# Shaping a helical minibinder for an HPt domain

How can a binder cover a patch of oily side chains while accommodating the charged ones around it? That is the problem posed by this HPt domain-containing protein from Prosthecomicrobium hirschii, whose helices mix leucine, phenylalanine and small residues with arginine, lysine and glutamate.

Target sequence: MAGGSAFEDRMRQLRGRFVERSRTDAEEVRAIRCHLKAGEPVSPEVLTHLFKTVHALAGAAGLFGFETVSEAALQVERILRAGETSAAEIAPSLAELGARLDEVVEAR

Starting binder, 80 residues: SDPMEEFRRAISELLRKLRELYEKLERHGAPTEHVLRIADLVIRAFDLAMDAGDPEGATRMLRELMREAEEHEREVFGGQ

Here is the predicted structure of the unmutated complex.
Amino acid sequence: MAGGSAFEDRMRQLRGRFVERSRTDAEEVRAIRCHLKAGEPVSPEVLTHLFKTVHALAGAAGLFGFETVSEAALQVERILRAGETSAAEIAPSLAELGARLDEVVEAR
Amino acid sequence: SDPMEEFRRAISELLRKLRELYEKLERHGAPTEHVLRIADLVIRAFDLAMDAGDPEGATRMLRELMREAEEHEREVFGGQ
């Protein structure tokens, strides 16, 4: 029960924080996908928040072995940075990210 | 180059190094204080990843954390 126990406790806590963040992010992604499917515009404020979300996911997912989340987040980020926000450009990458986030929540 | 990919790689490399160093400290029965330093670096890496508003700046800070990990390893094991 040396310091290794304390280290594993902290890693478990951080992983739990990431899983809960992934649940919230999956909800955000789902909401945006619903807007795109309905043909509704997505506001610049919503897209700005999505940009911040995918930045955090791209970096943090790798800490816990969720590389496919990180890769999916990077793809969404590239599309947003390029200004490609039409449904045709972003919907497939959002679907992929949503699926990878759902896997994180299920793997808890 | 792609700043977000570099940022992601910096995170992955740091995590791999911290896990390796943790395992090495554990194998050598290192005092608890050294293991807790690794845990601190992990927490700091996580916080940087979650607040990555500037991926290039975050990458620089992550690479400083990597250097801290490498220095800690040398201090504990006398690396060259």

All structures here are predictions, and every effect on binding is computed from them rather than measured. Each round modifies the best design so far.

## Round 1

Problem: What follows from S12Y + I43Y + F46R, across binder helices 1 and 2?

Solution: A far poorer predicted binder, with no reliable placement. Originally, Ile43 touches target Arg10, Phe46 nestles among target Leu14, Arg17, Phe18, Leu63 and Phe64, and Ser12 has no steady partner. Burying a charge at position 46 may hurt, but its effect is not isolated.

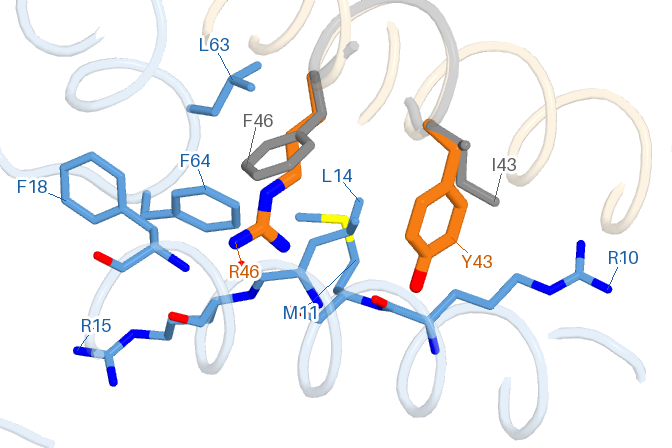
F46R and I43Y on the earlier pose, with old side chains gray, new ones orange, and target residues, including Arg10 and Phe18, blue. Here and below, any dashes link polar atoms that lie close in one sampled model; some don't hold up in repeat predictions, and the text doesn't count them.

## Round 2

Problem: How does V42R + F46L + A49L, all in helix 2, fare?

Solution: The variant is a much poorer predicted binder and docks uncertainly. Val42 had met target Phe7 and Met11, and Ala49 target Ala60. Added charge, the lost ring or crowding could each contribute.

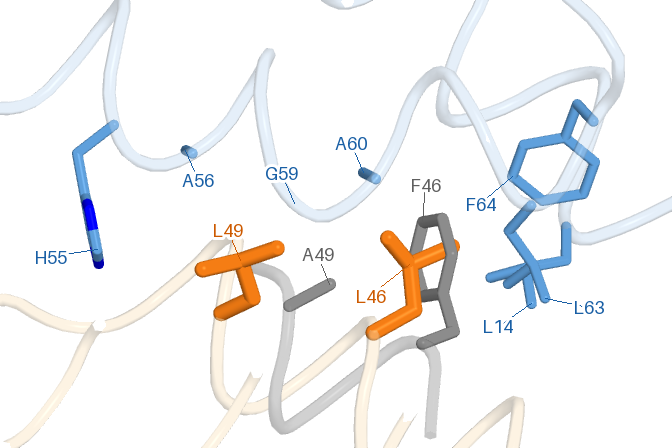
F46L and A49L near target Leu14, Ala60 and Phe64.

## Round 3

Problem: What about E5T + I11E + F46Q?

Solution: This is a poorer predicted binder, lacking a dependable pose. In helix 1, Glu5 only grazes target Leu74, but Ile11 covers target Gly59 and Leu63. Making positions 11 and 46 polar plausibly sacrifices nonpolar packing.

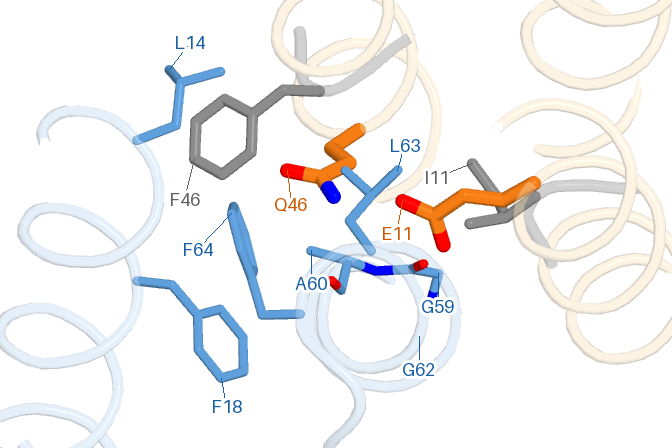
F46Q and I11E on the earlier pose, near target Phe18, Gly59 and Leu63.

## Round 4

Problem: What does the charge reversal R19E do in helix 1?

Solution: It gives a poorer predicted binder that cannot be placed with confidence. Arg19 donates a hydrogen bond to the backbone of target Leu63. Glutamate cannot, and its negative charge may be unwelcome here.

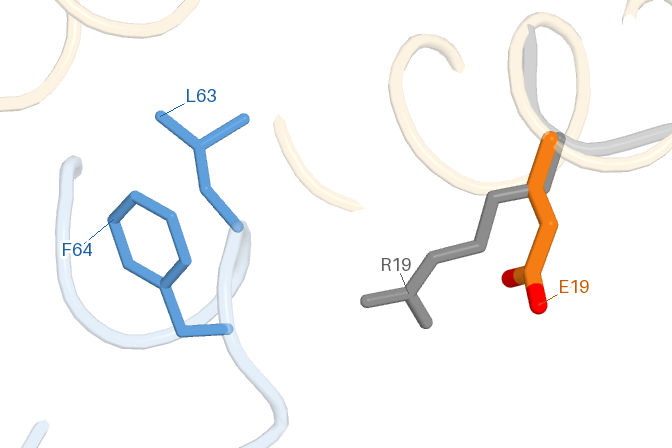
R19E on the earlier pose, beside target Leu63 and Phe64.

## Round 5

Problem: How does L15M + A45R + F46I compare?

Solution: It is a poorer predicted binder with an unresolved pose. Leu15 had rested on target Leu63, while Ala45 had no consistent contact. Losing the Phe46 ring is one suspect among these substitutions.

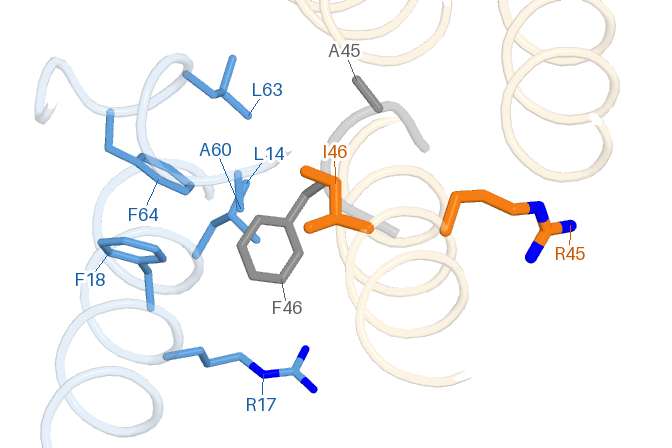
F46I and A45R near target Leu14, Arg17 and Phe18.

## Round 6

Problem: What happens with T32Y + I38V + M50I in helix 2?

Solution: A far poorer predicted binder results, without a trustworthy pose. Thr32 and Ile38 made little contact, whereas Met50 reached target Arg21 and Ala60. Branched isoleucine may lack that reach, though it is not tested alone.

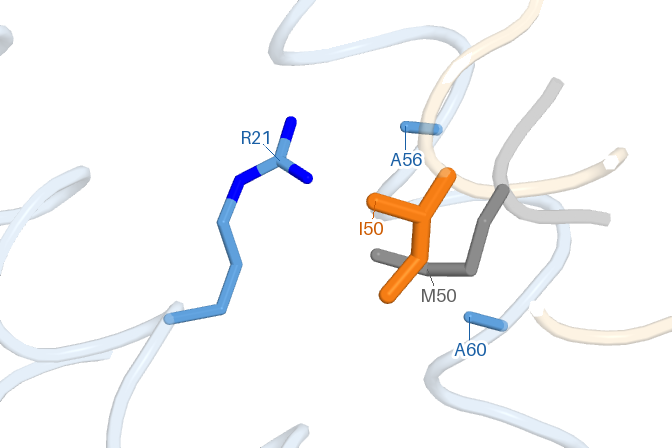
M50I beside target Arg21, Ala56 and Ala60.

## Round 7

Problem: What is the effect of F7M in binder helix 1?

Solution: The design becomes a poorer predicted binder, its placement uncertain. Binder Phe7 lies over target Gly59. Glycine leaves the backbone exposed, and a flat ring probably covers it better than flexible methionine.

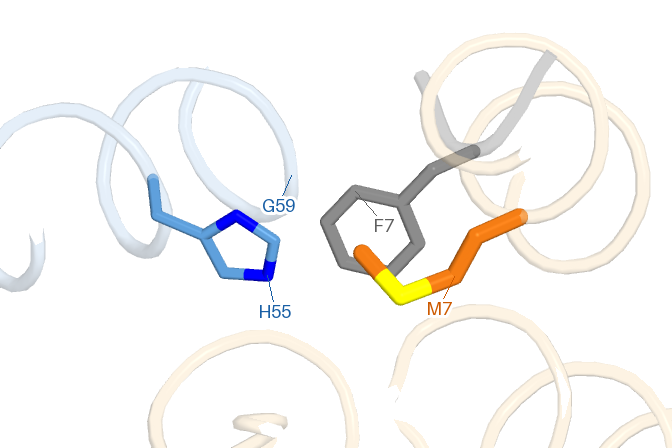
F7M near target His55 and Gly59.

## Round 8

Problem: How does F46H fare by itself?

Solution: It yields a far poorer predicted binder with no convincing pose. Histidine is aromatic but smaller and more polar, which suggests that the pocket around target Leu14, Phe18 and Phe64 prefers a nonpolar ring.

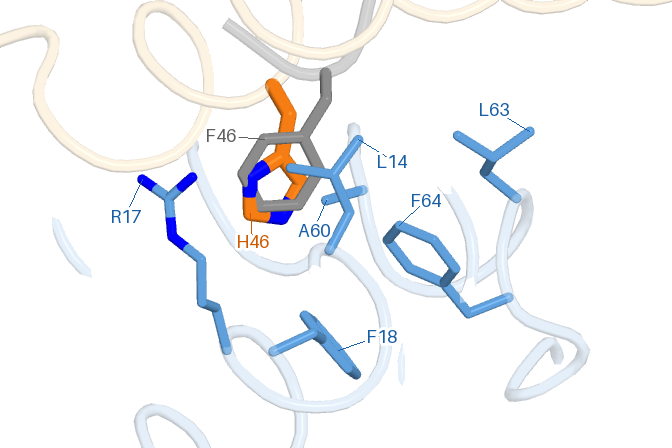
F46H among target Leu14, Phe18 and Phe64.

## Round 9

Problem: What comes of R19L?

Solution: An about equally good predicted binder, so the starting design stays. Leucine trades the hydrogen bond to target Leu63 for packing against target Phe7, so that bond appears replaceable.

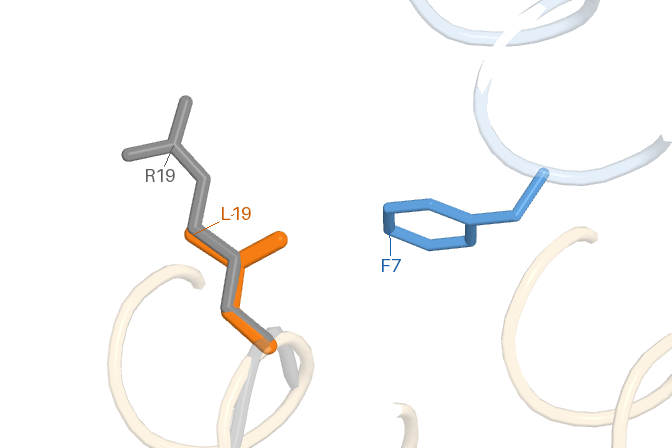
R19L beside target Phe7, with the old binder overlaid on the new pose.

## Round 10

Problem: What does L15F do in helix 1?

Solution: It makes a far better predicted binder and is carried forward. Phe15 retains leucine's contact with target Leu63 and also reaches target Met11, apparently bridging these nonpolar side chains. Elsewhere, binder Arg8 and Tyr22 gain hydrogen bonds to the backbones of target Ala58 and Ala6, respectively, and binder Ile43 meets target Leu14.

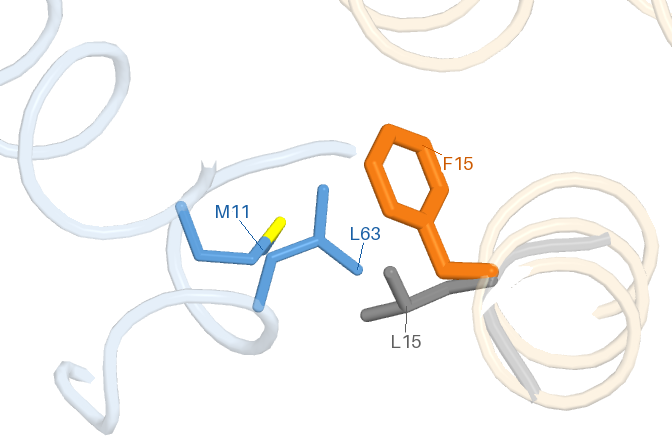
L15F near target Met11 and Leu63, with the old binder overlaid on the new pose.

## Round 11

Problem: With Phe15 in place, how does R19M fare?

Solution: This is a poorer predicted binder. Arg19 now touches target Phe7 and forms a salt bridge with target Glu8. Methionine loses the bridge and lies against target Phe7 and Leu63. Since uncharged leucine was tolerated earlier, indirect losses may matter more, including binder Phe15's contact with target Met11.

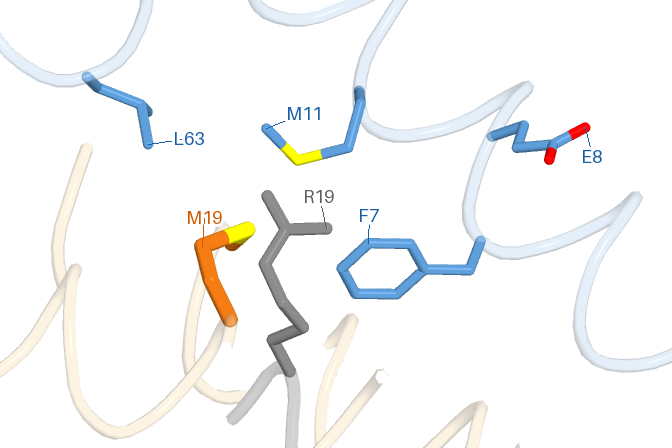
R19M among target Phe7, Glu8, Met11 and Leu63.

## Round 12

Problem: What follows from R19Q + V42M + A49V?

Solution: The result is a better predicted binder, and all three substitutions are kept. Gln19 stays against target Phe7 without the salt bridge. Met42 adds target Met11 to its contacts with target Phe7 and Arg10. Val49 settles on target Gly59 and Ala60, where alanine hardly reached the surface. Fuller packing may outweigh binder Ile43 leaving target Leu14, but no single substitution can take the credit.

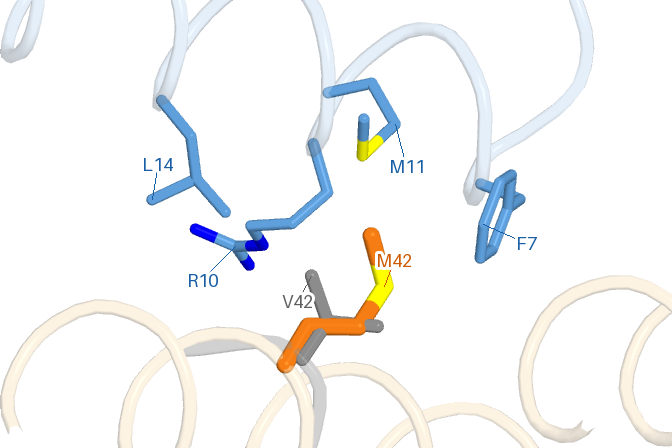
V42M near target Phe7, Arg10 and Met11.

## Round 13

Problem: What does the isomer swap I11L do?

Solution: It produces a far poorer predicted binder. Leu11 still touches target Gly59 and Leu63, but the binder shifts, separating its Phe15 from target Met11 and its Gln19 from target Phe7. Isoleucine's branching may help seat helix 1.

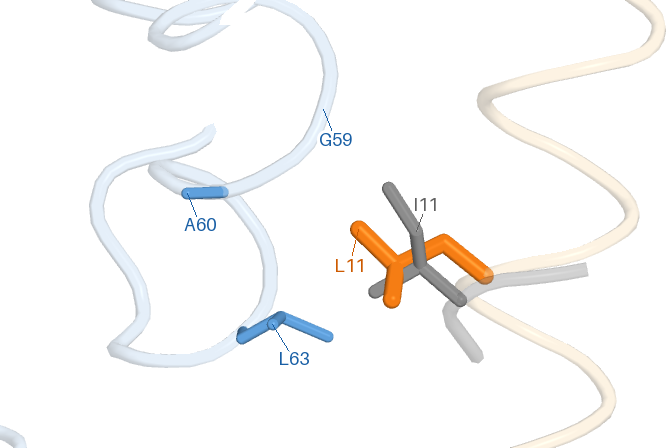
I11L beside target Gly59, Ala60 and Leu63.

## Round 14

Problem: How does F7Y + Y22F + V49Q compare?

Solution: It is a much poorer predicted binder and has no reliable pose. Binder positions 7 and 49 bring polar groups to the surface at target Gly59 and Ala60. Position 22 loses the hydroxyl that probably bonds to the backbone of target Ala6. Any of these could hurt.

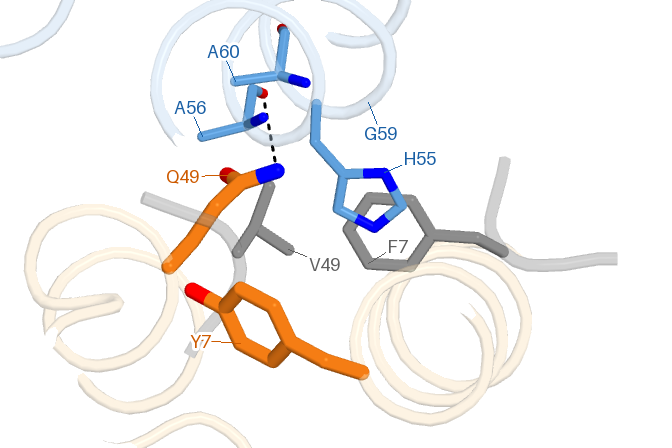
V49Q and F7Y near target His55, Gly59 and Ala60.

## Round 15

Problem: What happens with R8W in helix 1?

Solution: Tryptophan makes a far poorer predicted binder. It keeps the packing against target Ala58 and Leu74 but loses arginine's hydrogen bonds to target Ser70 and the Ala58 backbone. Binder Ile11, Phe15 and Gln19 also lose contacts, and new ones at target Gly3 apparently cannot compensate.

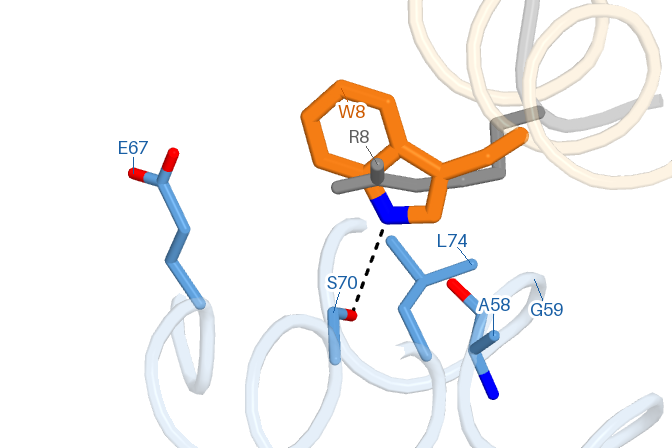
R8W near target Ala58, Ser70 and Leu74.

## Round 16

Problem: What is the effect of G53V, in the loop after helix 2?

Solution: The variant is a comparable predicted binder and is not adopted. Glycine and valine alike only brush target Lys52 and His55.

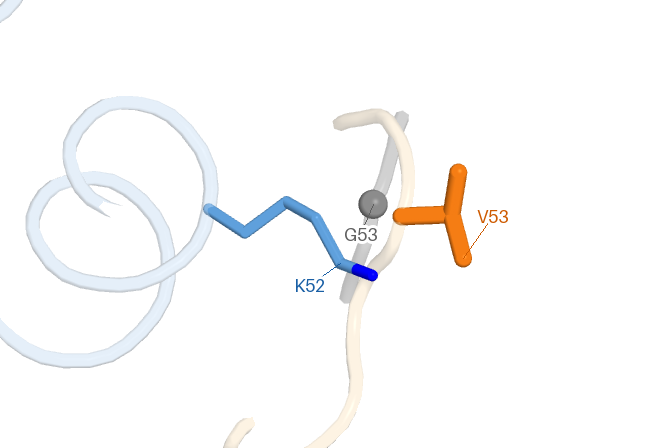
G53V near target Lys52.

## Round 17

Problem: What about A52S, in the same loop?

Solution: Neither a clearly better nor a poorer predicted binder emerges, so Ala52 stays. Either side chain just skims target Lys52 and His55, and the hydroxyl finds no steady partner there.

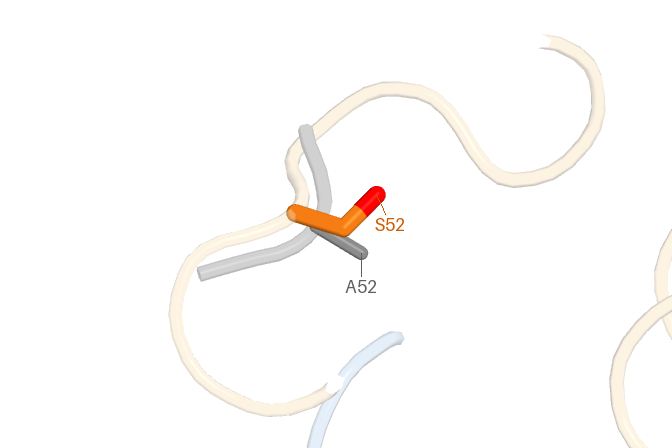
A52S, with no target residue close enough to draw.

## Round 18

Problem: How does F46Y fare?

Solution: It is a far poorer predicted binder. The ring still meets target Leu14, Arg17, Phe18 and Phe64, but the pose moves, and binder Phe7, Phe15 and Gln19 lose contacts while helix 2 gains others. Accommodating the hydroxyl probably displaces the binder.

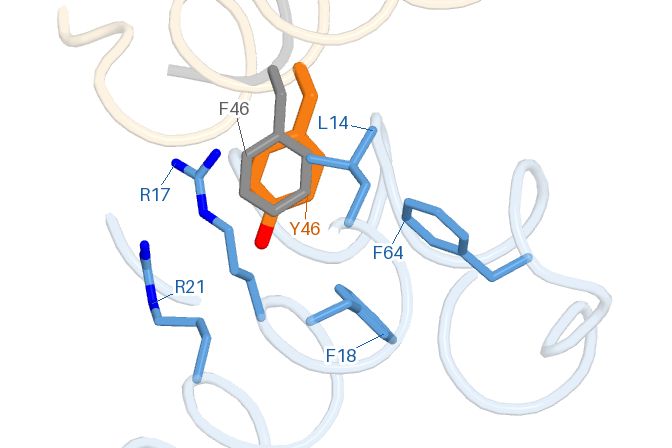
F46Y among target Leu14, Arg17, Phe18 and Phe64.

## What this target wants from a binder

The best design carries L15F + R19Q + V42M + A49V. It is a far better predicted binder than the start, with a confidently modelled interface.

Final sequence: SDPMEEFRRAISELFRKLQELYEKLERHGAPTEHVLRIADLMIRAFDLVMDAGDPEGATRMLRELMREAEEHEREVFGGQ

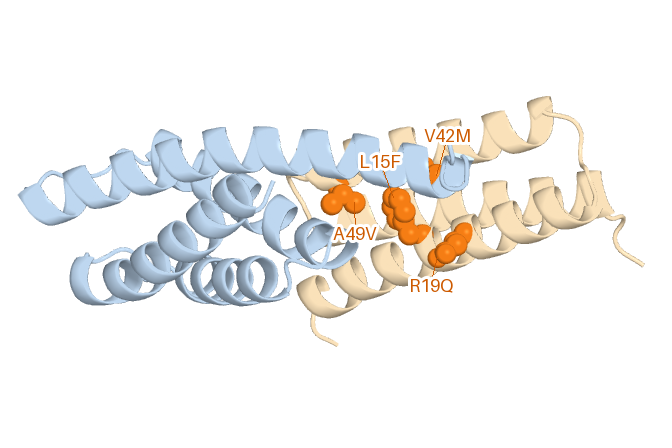
The final complex, with the target pale blue, the binder pale orange and the substituted side chains as orange spheres.

The predictions favor a closely fitted nonpolar core. On the binder, that means Phe46 in the pocket at target Leu14, Phe18 and Phe64; Phe15 spanning target Met11 and Leu63; and Phe7 and Ile11 over target Gly59. Binder Met42, Val49 and Met50 extend this packing, although their support comes only from combined substitutions.

Around the core, the predictions favor hydrogen-bonding arginine at binder position 8. The final model also bonds binder Tyr22 to the target backbone and pairs binder Asp47 with target Arg17, though neither is tested alone. Position 19 accepts some neutral residues, depending on context, while the substitutions tried at loop positions 52 and 53 matter little.

The predictions argue against polar groups at binder position 46, glutamate at 19, tryptophan at 8 and methionine at 7. Even leucine for isoleucine at 11 is costly, so matching this target appears to depend on side-chain shape as well as oiliness.